Mutational analysis of a nanobody designed against a Pantoea HicB antitoxin

The starting design was a nanobody (VHH) modelled against a HicB family antitoxin from a type II toxin-antitoxin system of Pantoea. It lay across the target's strands, with CDR3 reaching a neighbouring helix. All structures and effects on binding described here were predicted by computer, and none was measured in a laboratory.

Target sequence: MLYYGVVEIDHDKTASGYFPGITGCIFAGNDMREALQDAESALNAHFELMAEKGLSIPEANDIPDIDSGDYGESGLKVVMICVDIDITKYLGKSERINITMPHLLIEKIDRAVGQDSRYTSRSHFIAEAARKELSHR

Starting nanobody sequence: QVQLVESGGGLVQAGGSLRLSCAASGSTSSIIRTGWYRQAPGKERELVAAISKGGLVKYYADSVKGRFTISRDNAKNTVYLQMNSLKPEDTAVYYCAAIVGTSTNKYWGQGTQVTVSS

Folding the sequences together gives this model.
């Protein structure tokens, strides 16, 4: 899915920007190439977090209007970027599986779910734990 | 190598205004982007506004658009948040953050309390 960002390019080649309509997703780089890499990484991390919380992935925004009459006046550049994100990996297809676990471990998981608003269910807790373990391998 | 000091917080009645300041020191030329975050009790810290190094690209959270204005004074290495039409929902600790390099490398201030009474 395509997402449009707005980027300022400064005289020292540093760049910074954000994605309109995507709350809190900002990026930066020491040059435009690094900023583009940071933009893609930031958007993927943001969507991964949203998917983990069960939130819907935002629709693509409208193309930003970057010709407002103030751009280029200071000799700086403001440009639009477009980032294509594979959102299918964040939509997740749930699949029912059967597993066996020690009874006391199940009780500890259920207690943690009841005491911590980050977890909505036993299944959510287990999926989160598996994700964390896989990221350390 | 970058130090940030927030000021200008306090107690204000609903409908009032405050101006927060974030003074930067140290390697300030390496700062690419400066932002204001806020954290209310029991809530996650959220980005409220951010400004580019050149000041041309500004981000605002939807909850503050039209009420808050971010600006910078490069001669003073200071970023401001002008908060108008304040609501009780704006009550939080406000943190300044500076991005050096990429968005994963942030420096934080100590925070300043803003309390809006009804």

Residues were numbered sequentially along each chain, not by an antibody scheme. CDR2 gathered around target E8, hydrogen bonding to it through the S52 side chain and the backbone of G54, G55 and L56. In CDR1, I32 rested on target T14, A28 and G29, and R33 on target S16, G17 and I26. CDR3 met target G29, E34 and D38. From the framework, L47 touched target G24 and I26, and E44 formed a salt bridge with target K53. Each round mutated the best design so far, called the baseline.

1. The first round tested G101N in CDR3, where the glycine shared a backbone-to-backbone hydrogen bond with target G29. Computed binding went down sharply, and the nanobody could no longer be placed with confidence. Such a close backbone approach may have left little room for a side chain.

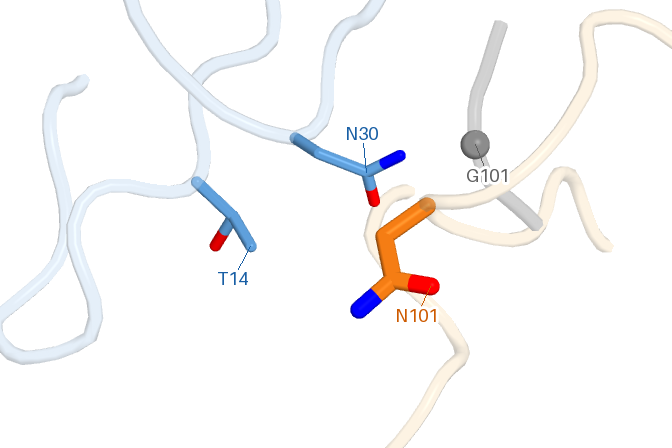
G101N overlaid on the baseline pose near target T14 and N30, with the old residue in gray, the new side chain in orange and target residues in blue. Throughout, dashed lines are the polar contacts of just the one model drawn; the text counts only contacts that most of the models share.

2. G101R replaced the same glycine, the partner of target G29, with a long, positively charged residue. Again computed binding went far down. No reliable pose emerged, suggesting that any attraction to nearby acidic residues could not make up for glycine's small size or conformational freedom.

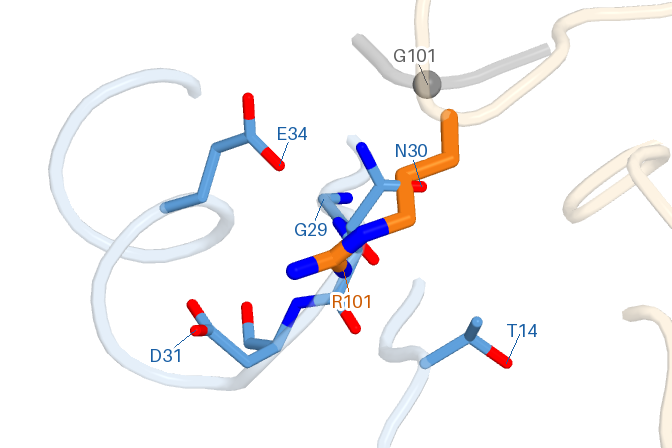
G101R overlaid on the baseline pose near target G29, D31 and E34.

3. This round combined K53H, L56K, G101L and S103Q. Binder K53 had touched target D10 and formed a salt bridge with D12, while binder L56 lay against target E8, Y71, L76 and V78. G101 and S103 had hydrogen bonded to target G29 and D38, respectively. Computed binding went down steeply, leaving no dependable pose. Losing the glycine might have sufficed, but the four effects could not be separated.

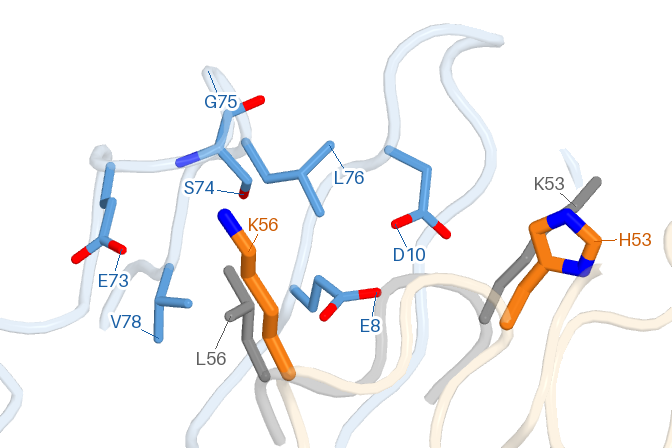
L56K and K53H overlaid on the baseline pose near target E8, D10, L76 and V78.

4. S103P altered a serine that hydrogen bonded to target D38 through both backbone and side chain. The result was a large drop in computed binding, with the placement uncertain. Proline has neither an amide hydrogen nor a hydroxyl, so it probably gave up both bonds while also constraining the loop.

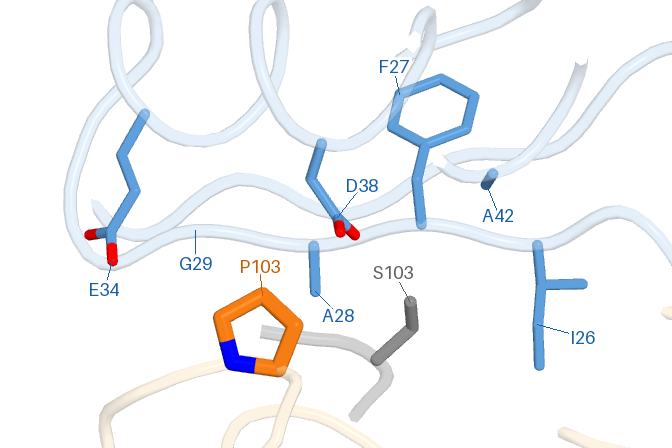
S103P with target F27, E34, D38 and A42.

5. R33P, G55V, L56F and Y59F were introduced together. R33 had covered target S16, G17 and I26, the G55 and L56 backbones had bonded to target E8, and Y59 had contacted target Y18 and G24. Computed binding went down heavily, and no trustworthy complex was predicted. Adding proline or removing glycine could have distorted the loops, although neither was tested alone.

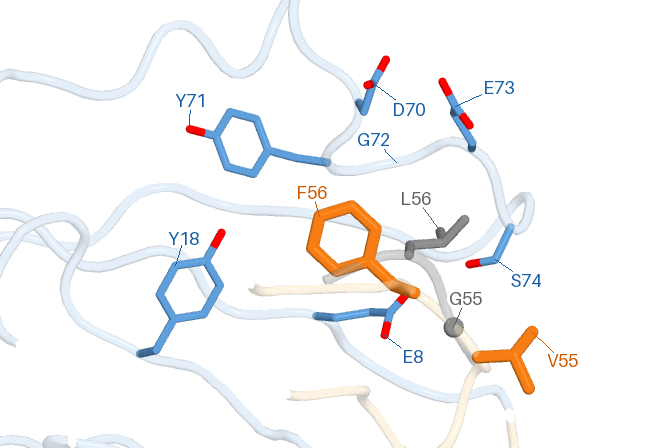
L56F and G55V with target E8, Y18 and Y71.

6. Y59T shortened a CDR2 residue that lay against target Y18 and G24 and hydrogen bonded to the G24 backbone. Computed binding went up, and the variant became the baseline. T59 kept only the Y18 contact, while binder A50 gained one with target I26. The smaller residue may have let the nanobody settle differently, though the contacts did not clearly explain the gain.

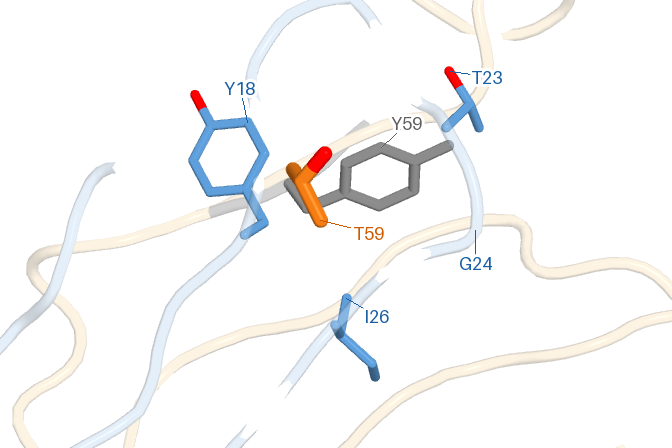
Y59T with target Y18, G24 and I26.

7. Next came R33E, V57D, I99T and T102I. R33 and I99 had both touched target I26, V57 had sat among target V6, E8, Y18 and V78, and T102 had met target E34 and D38. Computed binding went far down, with no credible pose. One plausible cause was the aspartate, which put a negative charge in a largely hydrophobic site beside target E8.

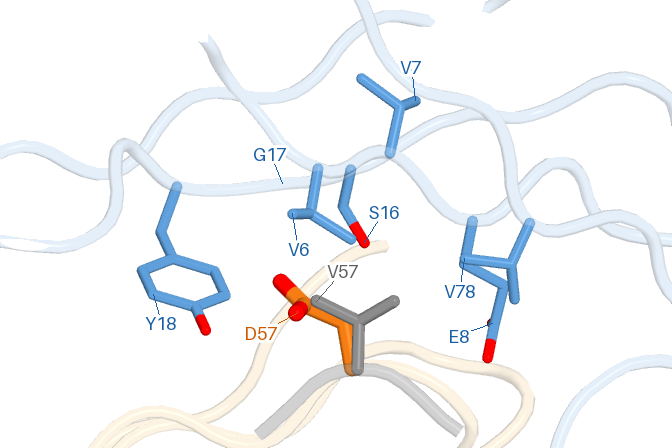
V57D overlaid on the baseline pose near target V6, E8, Y18 and V78.

8. S103A removed the hydroxyl that bonded to target D38. Computed binding went down, and the serine was retained. A103 preserved the backbone bond to D38, but the side-chain bond disappeared, as did the contact of binder A50 with target I26. Taken with the larger loss for proline, this suggested that both hydroxyl and backbone contributed.

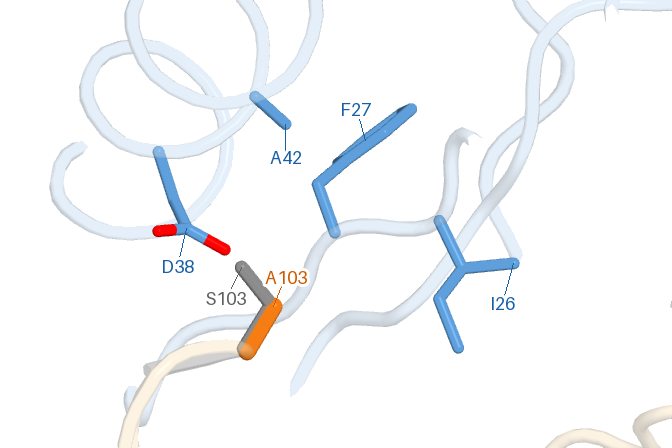
S103A with target I26, F27, D38 and A42.

9. S52T added a methyl group to a CDR2 serine that touched and hydrogen bonded to target E8. Although the change was conservative, computed binding went down sharply. The pose was too uncertain to show why; the branched side chain may have fitted poorly among the neighbours it had in this baseline.

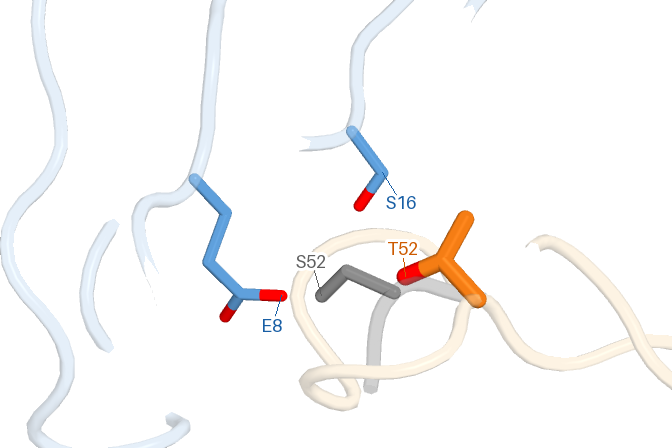
S52T with target E8 and S16.

10. V57L enlarged the residue lodged among target V6, E8, Y18 and V78. Computed binding was essentially unchanged, so the baseline kept valine. Leucine additionally reached target V7, but binder R33 lost target G17 and binder G55 lost its backbone bond to E8. These changes may have cancelled out.

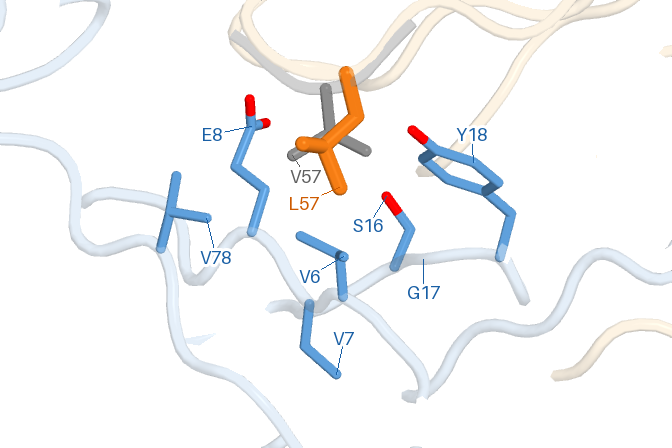
V57L with target V6, V7, E8, Y18 and V78.

11. This round joined I32T, R33P, L56F and S103L. I32 had rested on target T14, A28 and G29, and R33 on target S16, G17 and I26. The L56 side chain had met target L76 and V78, and S103 had bonded to target D38. Computed binding went down by a wide margin, without a convincing pose. The lost serine hydroxyl and a proline in CDR1 were both possible contributors.

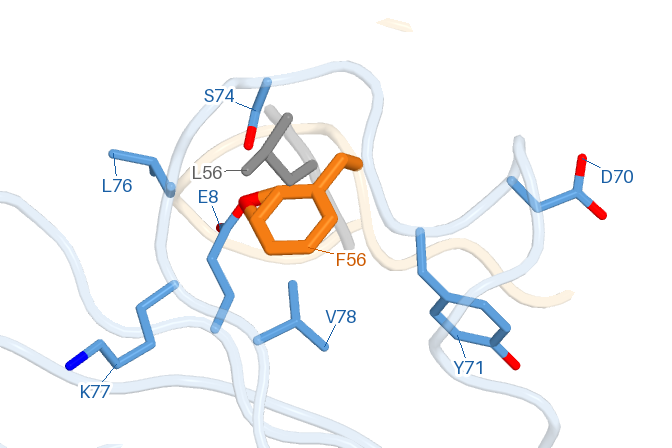
L56F with target E8, Y71, L76 and V78.

12. G101L, now alone, put a hydrophobic residue in place of the glycine bonded to target G29. Computed binding went down steeply, and the complex could not be modelled reliably. Polar, charged and hydrophobic replacements had all fared alike, pointing to a need for glycine itself.

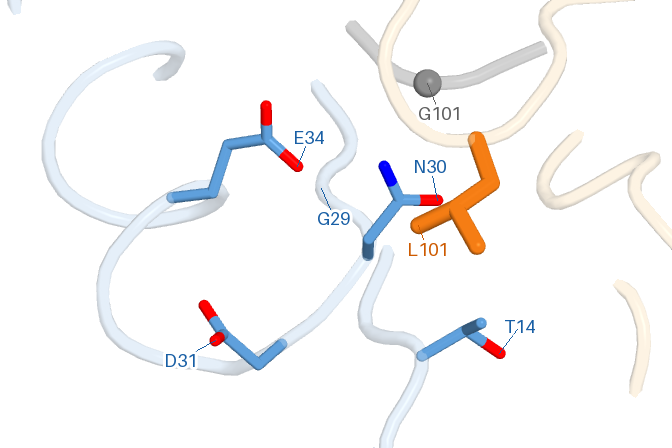
G101L overlaid on the baseline pose near target T14, G29 and N30.

13. R33K kept the positive charge of the residue lying over target S16, G17 and I26 but removed its broad guanidinium group. This mutation sent computed binding up and joined Y59T in the baseline. K33 touched S16 and I26, and binder L56 regained a contact with target Y71. Arginine had formed no salt bridge here, so a slimmer side chain may have suited this uncharged patch better.

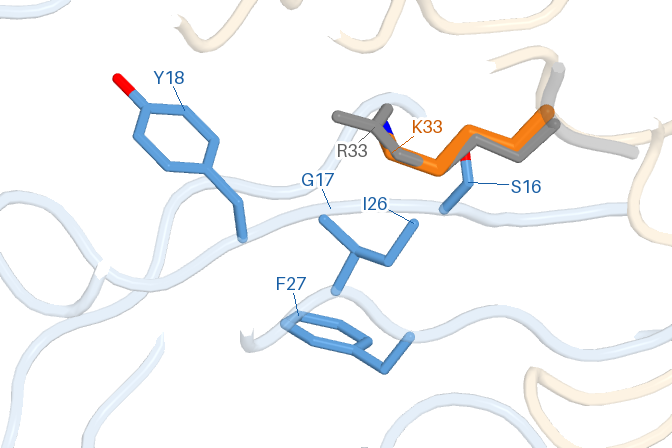
R33K with target S16, G17 and I26.

14. L56R, V57I, T59I and S103R were tested as a set. L56 had lain against target D70, Y71, L76 and V78, V57 and T59 had both touched target Y18, and S103 had bonded to target D38. Computed binding went far down. Even so, R56 hydrogen bonded to the backbone of target E73 and L76, and R103 formed a salt bridge with D38 and bonds to target S41. Binder I57 lacked the contact with target V78, and binder A50 lost target I26. The contacts did not explain so large a loss, although desolvating and immobilising the arginines may have been costly.

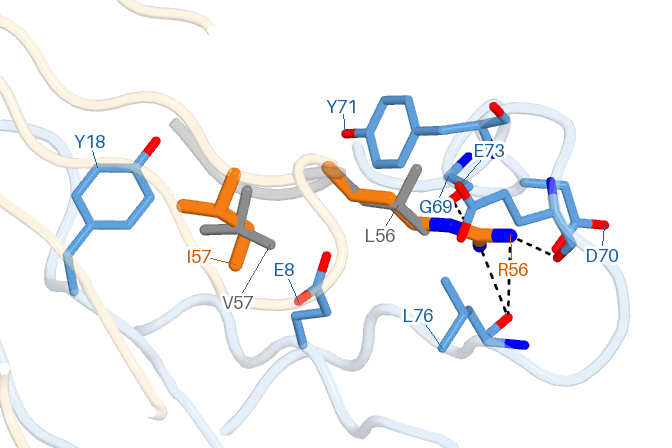
L56R and V57I with target E8, Y18, Y71, E73 and L76.

15. K33M, S52T, T59Y and K106A were made together. K33 had touched target S16 and I26, S52 had bonded to target E8, T59 had met target Y18, and K106 had no persistent target contact. Computed binding went up, and all four were carried forward. M33 covered S16, G17 and I26, while T52 kept the E8 bond and also touched S16. The restored Y59 recovered its bond to the target G24 backbone, and binder A50 left I26. Methionine may have suited the uncharged surface and accommodated the threonine that had been harmful in round 9, but this round alone could not apportion credit.

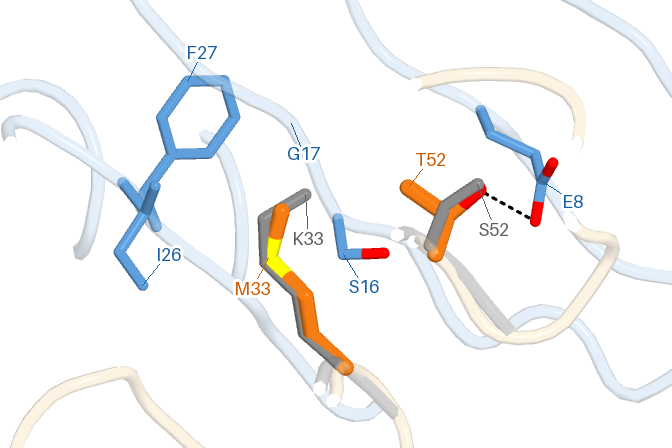
K33M and S52T with target E8, S16, G17 and I26.

16. T52V exchanged the hydroxyl bonded to target E8 for a methyl group, keeping nearly the same shape. Computed binding went down, so threonine stayed. V52 still touched target E8 and S16 but made no hydrogen bond. Binder V57 gained a backbone bond to E8 as binder K53 lost one, and binder I32 lost its links to target S16 and A28. The hydroxyl probably both engaged E8 and helped align the surrounding loops.

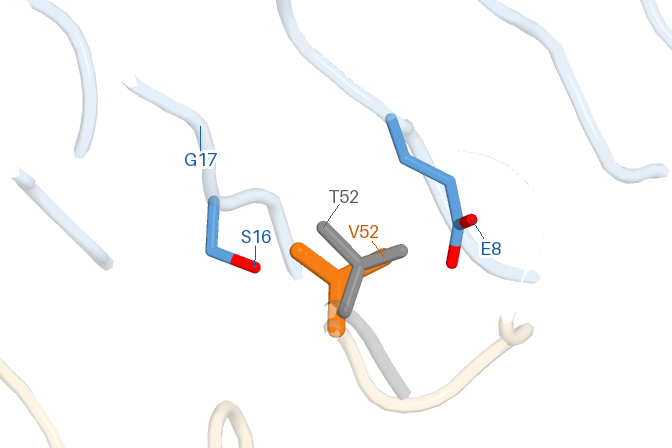
T52V with target E8, S16 and G17.

17. M33K returned lysine to the position covering target S16, G17 and I26. Computed binding went down sharply, and no pose could be trusted. The reversal showed that the other mutations of round 15 depended on methionine for their predicted gain. Because lysine had been favorable in round 13, its effect appeared to depend on context, perhaps on binder T52, which also touched S16.

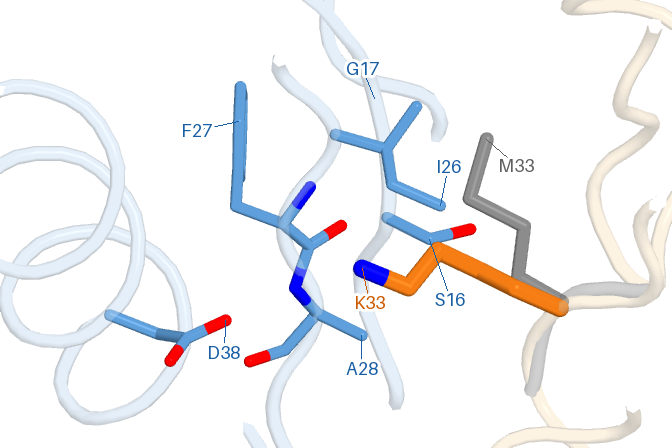
M33K overlaid on the baseline pose near target S16, G17 and I26.

18. S29G, I32L, L56F and G101L were applied jointly. Binder S29 had only grazed target D12, whereas I32 had contacted target T14, S16, A28 and G29. L56 had met target E8, Y71, L76 and V78, and G101 had bonded to target G29. Computed binding went far down, and the placement was again unresolved. G101L had been enough for such a loss in round 12, so little could be inferred about the others.

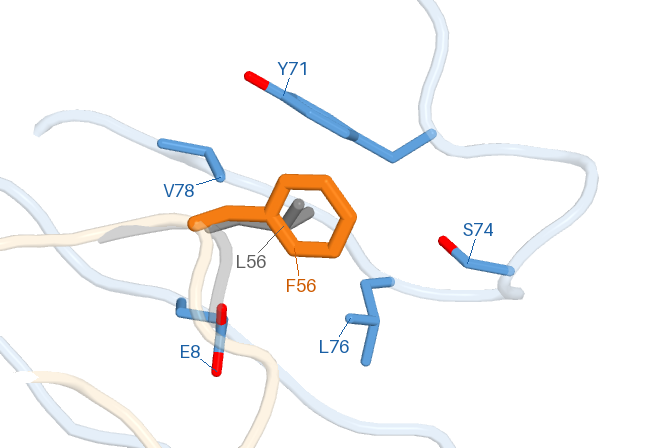
L56F with target E8, Y71, S74, L76 and V78.

The best design overall was that of round 15, with a confidently predicted interface and computed binding far above that of the starting design. Its net mutations were R33M, S52T and K106A, since position 59 had returned to tyrosine.

Final nanobody sequence: QVQLVESGGGLVQAGGSLRLSCAASGSTSSIIMTGWYRQAPGKERELVAAITKGGLVKYYADSVKGRFTISRDNAKNTVYLQMNSLKPEDTAVYYCAAIVGTSTNAYWGQGTQVTVSS

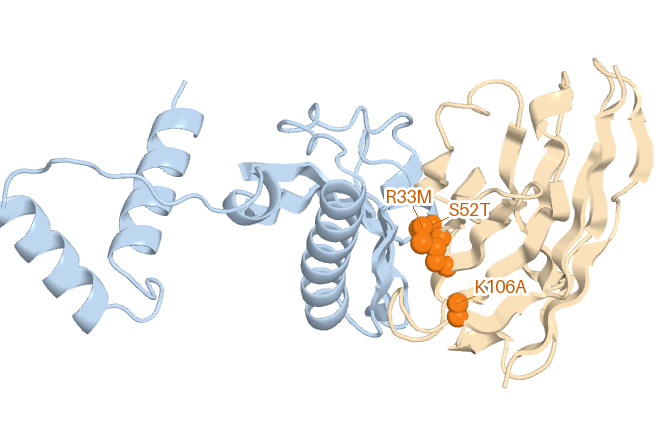
The whole final complex, with the target in pale blue, the binder in pale orange and side chains that differ from the start as orange spheres.

Overall, the predictions favored a binder that engaged target E8 and D38 through backbone hydrogen bonds and small hydroxyl-bearing side chains. At binder position 103 this meant serine. At position 52 it meant serine or threonine, the latter succeeding only when M33 was present. Position 101 called for glycine, paired with the backbone of target G29.

Around these bonds, the predictions favored aliphatic packing: methionine at 33 over target S16, G17 and I26, and valine or leucine at 57 against target V6, Y18 and V78. Binder I32 and L56, and the salt bridges from binder E44 and K53, persisted but were never tested singly. Position 59 accepted tyrosine or threonine in different backgrounds, and the contribution of A106 remained unknown. The predictions disfavored adding a side chain at 101 or removing the hydroxyl at 52 or 103. Less certainly, since the evidence came from combined mutations, they also disfavored proline at 33, phenylalanine at 56 and charged residues at 56 or 57.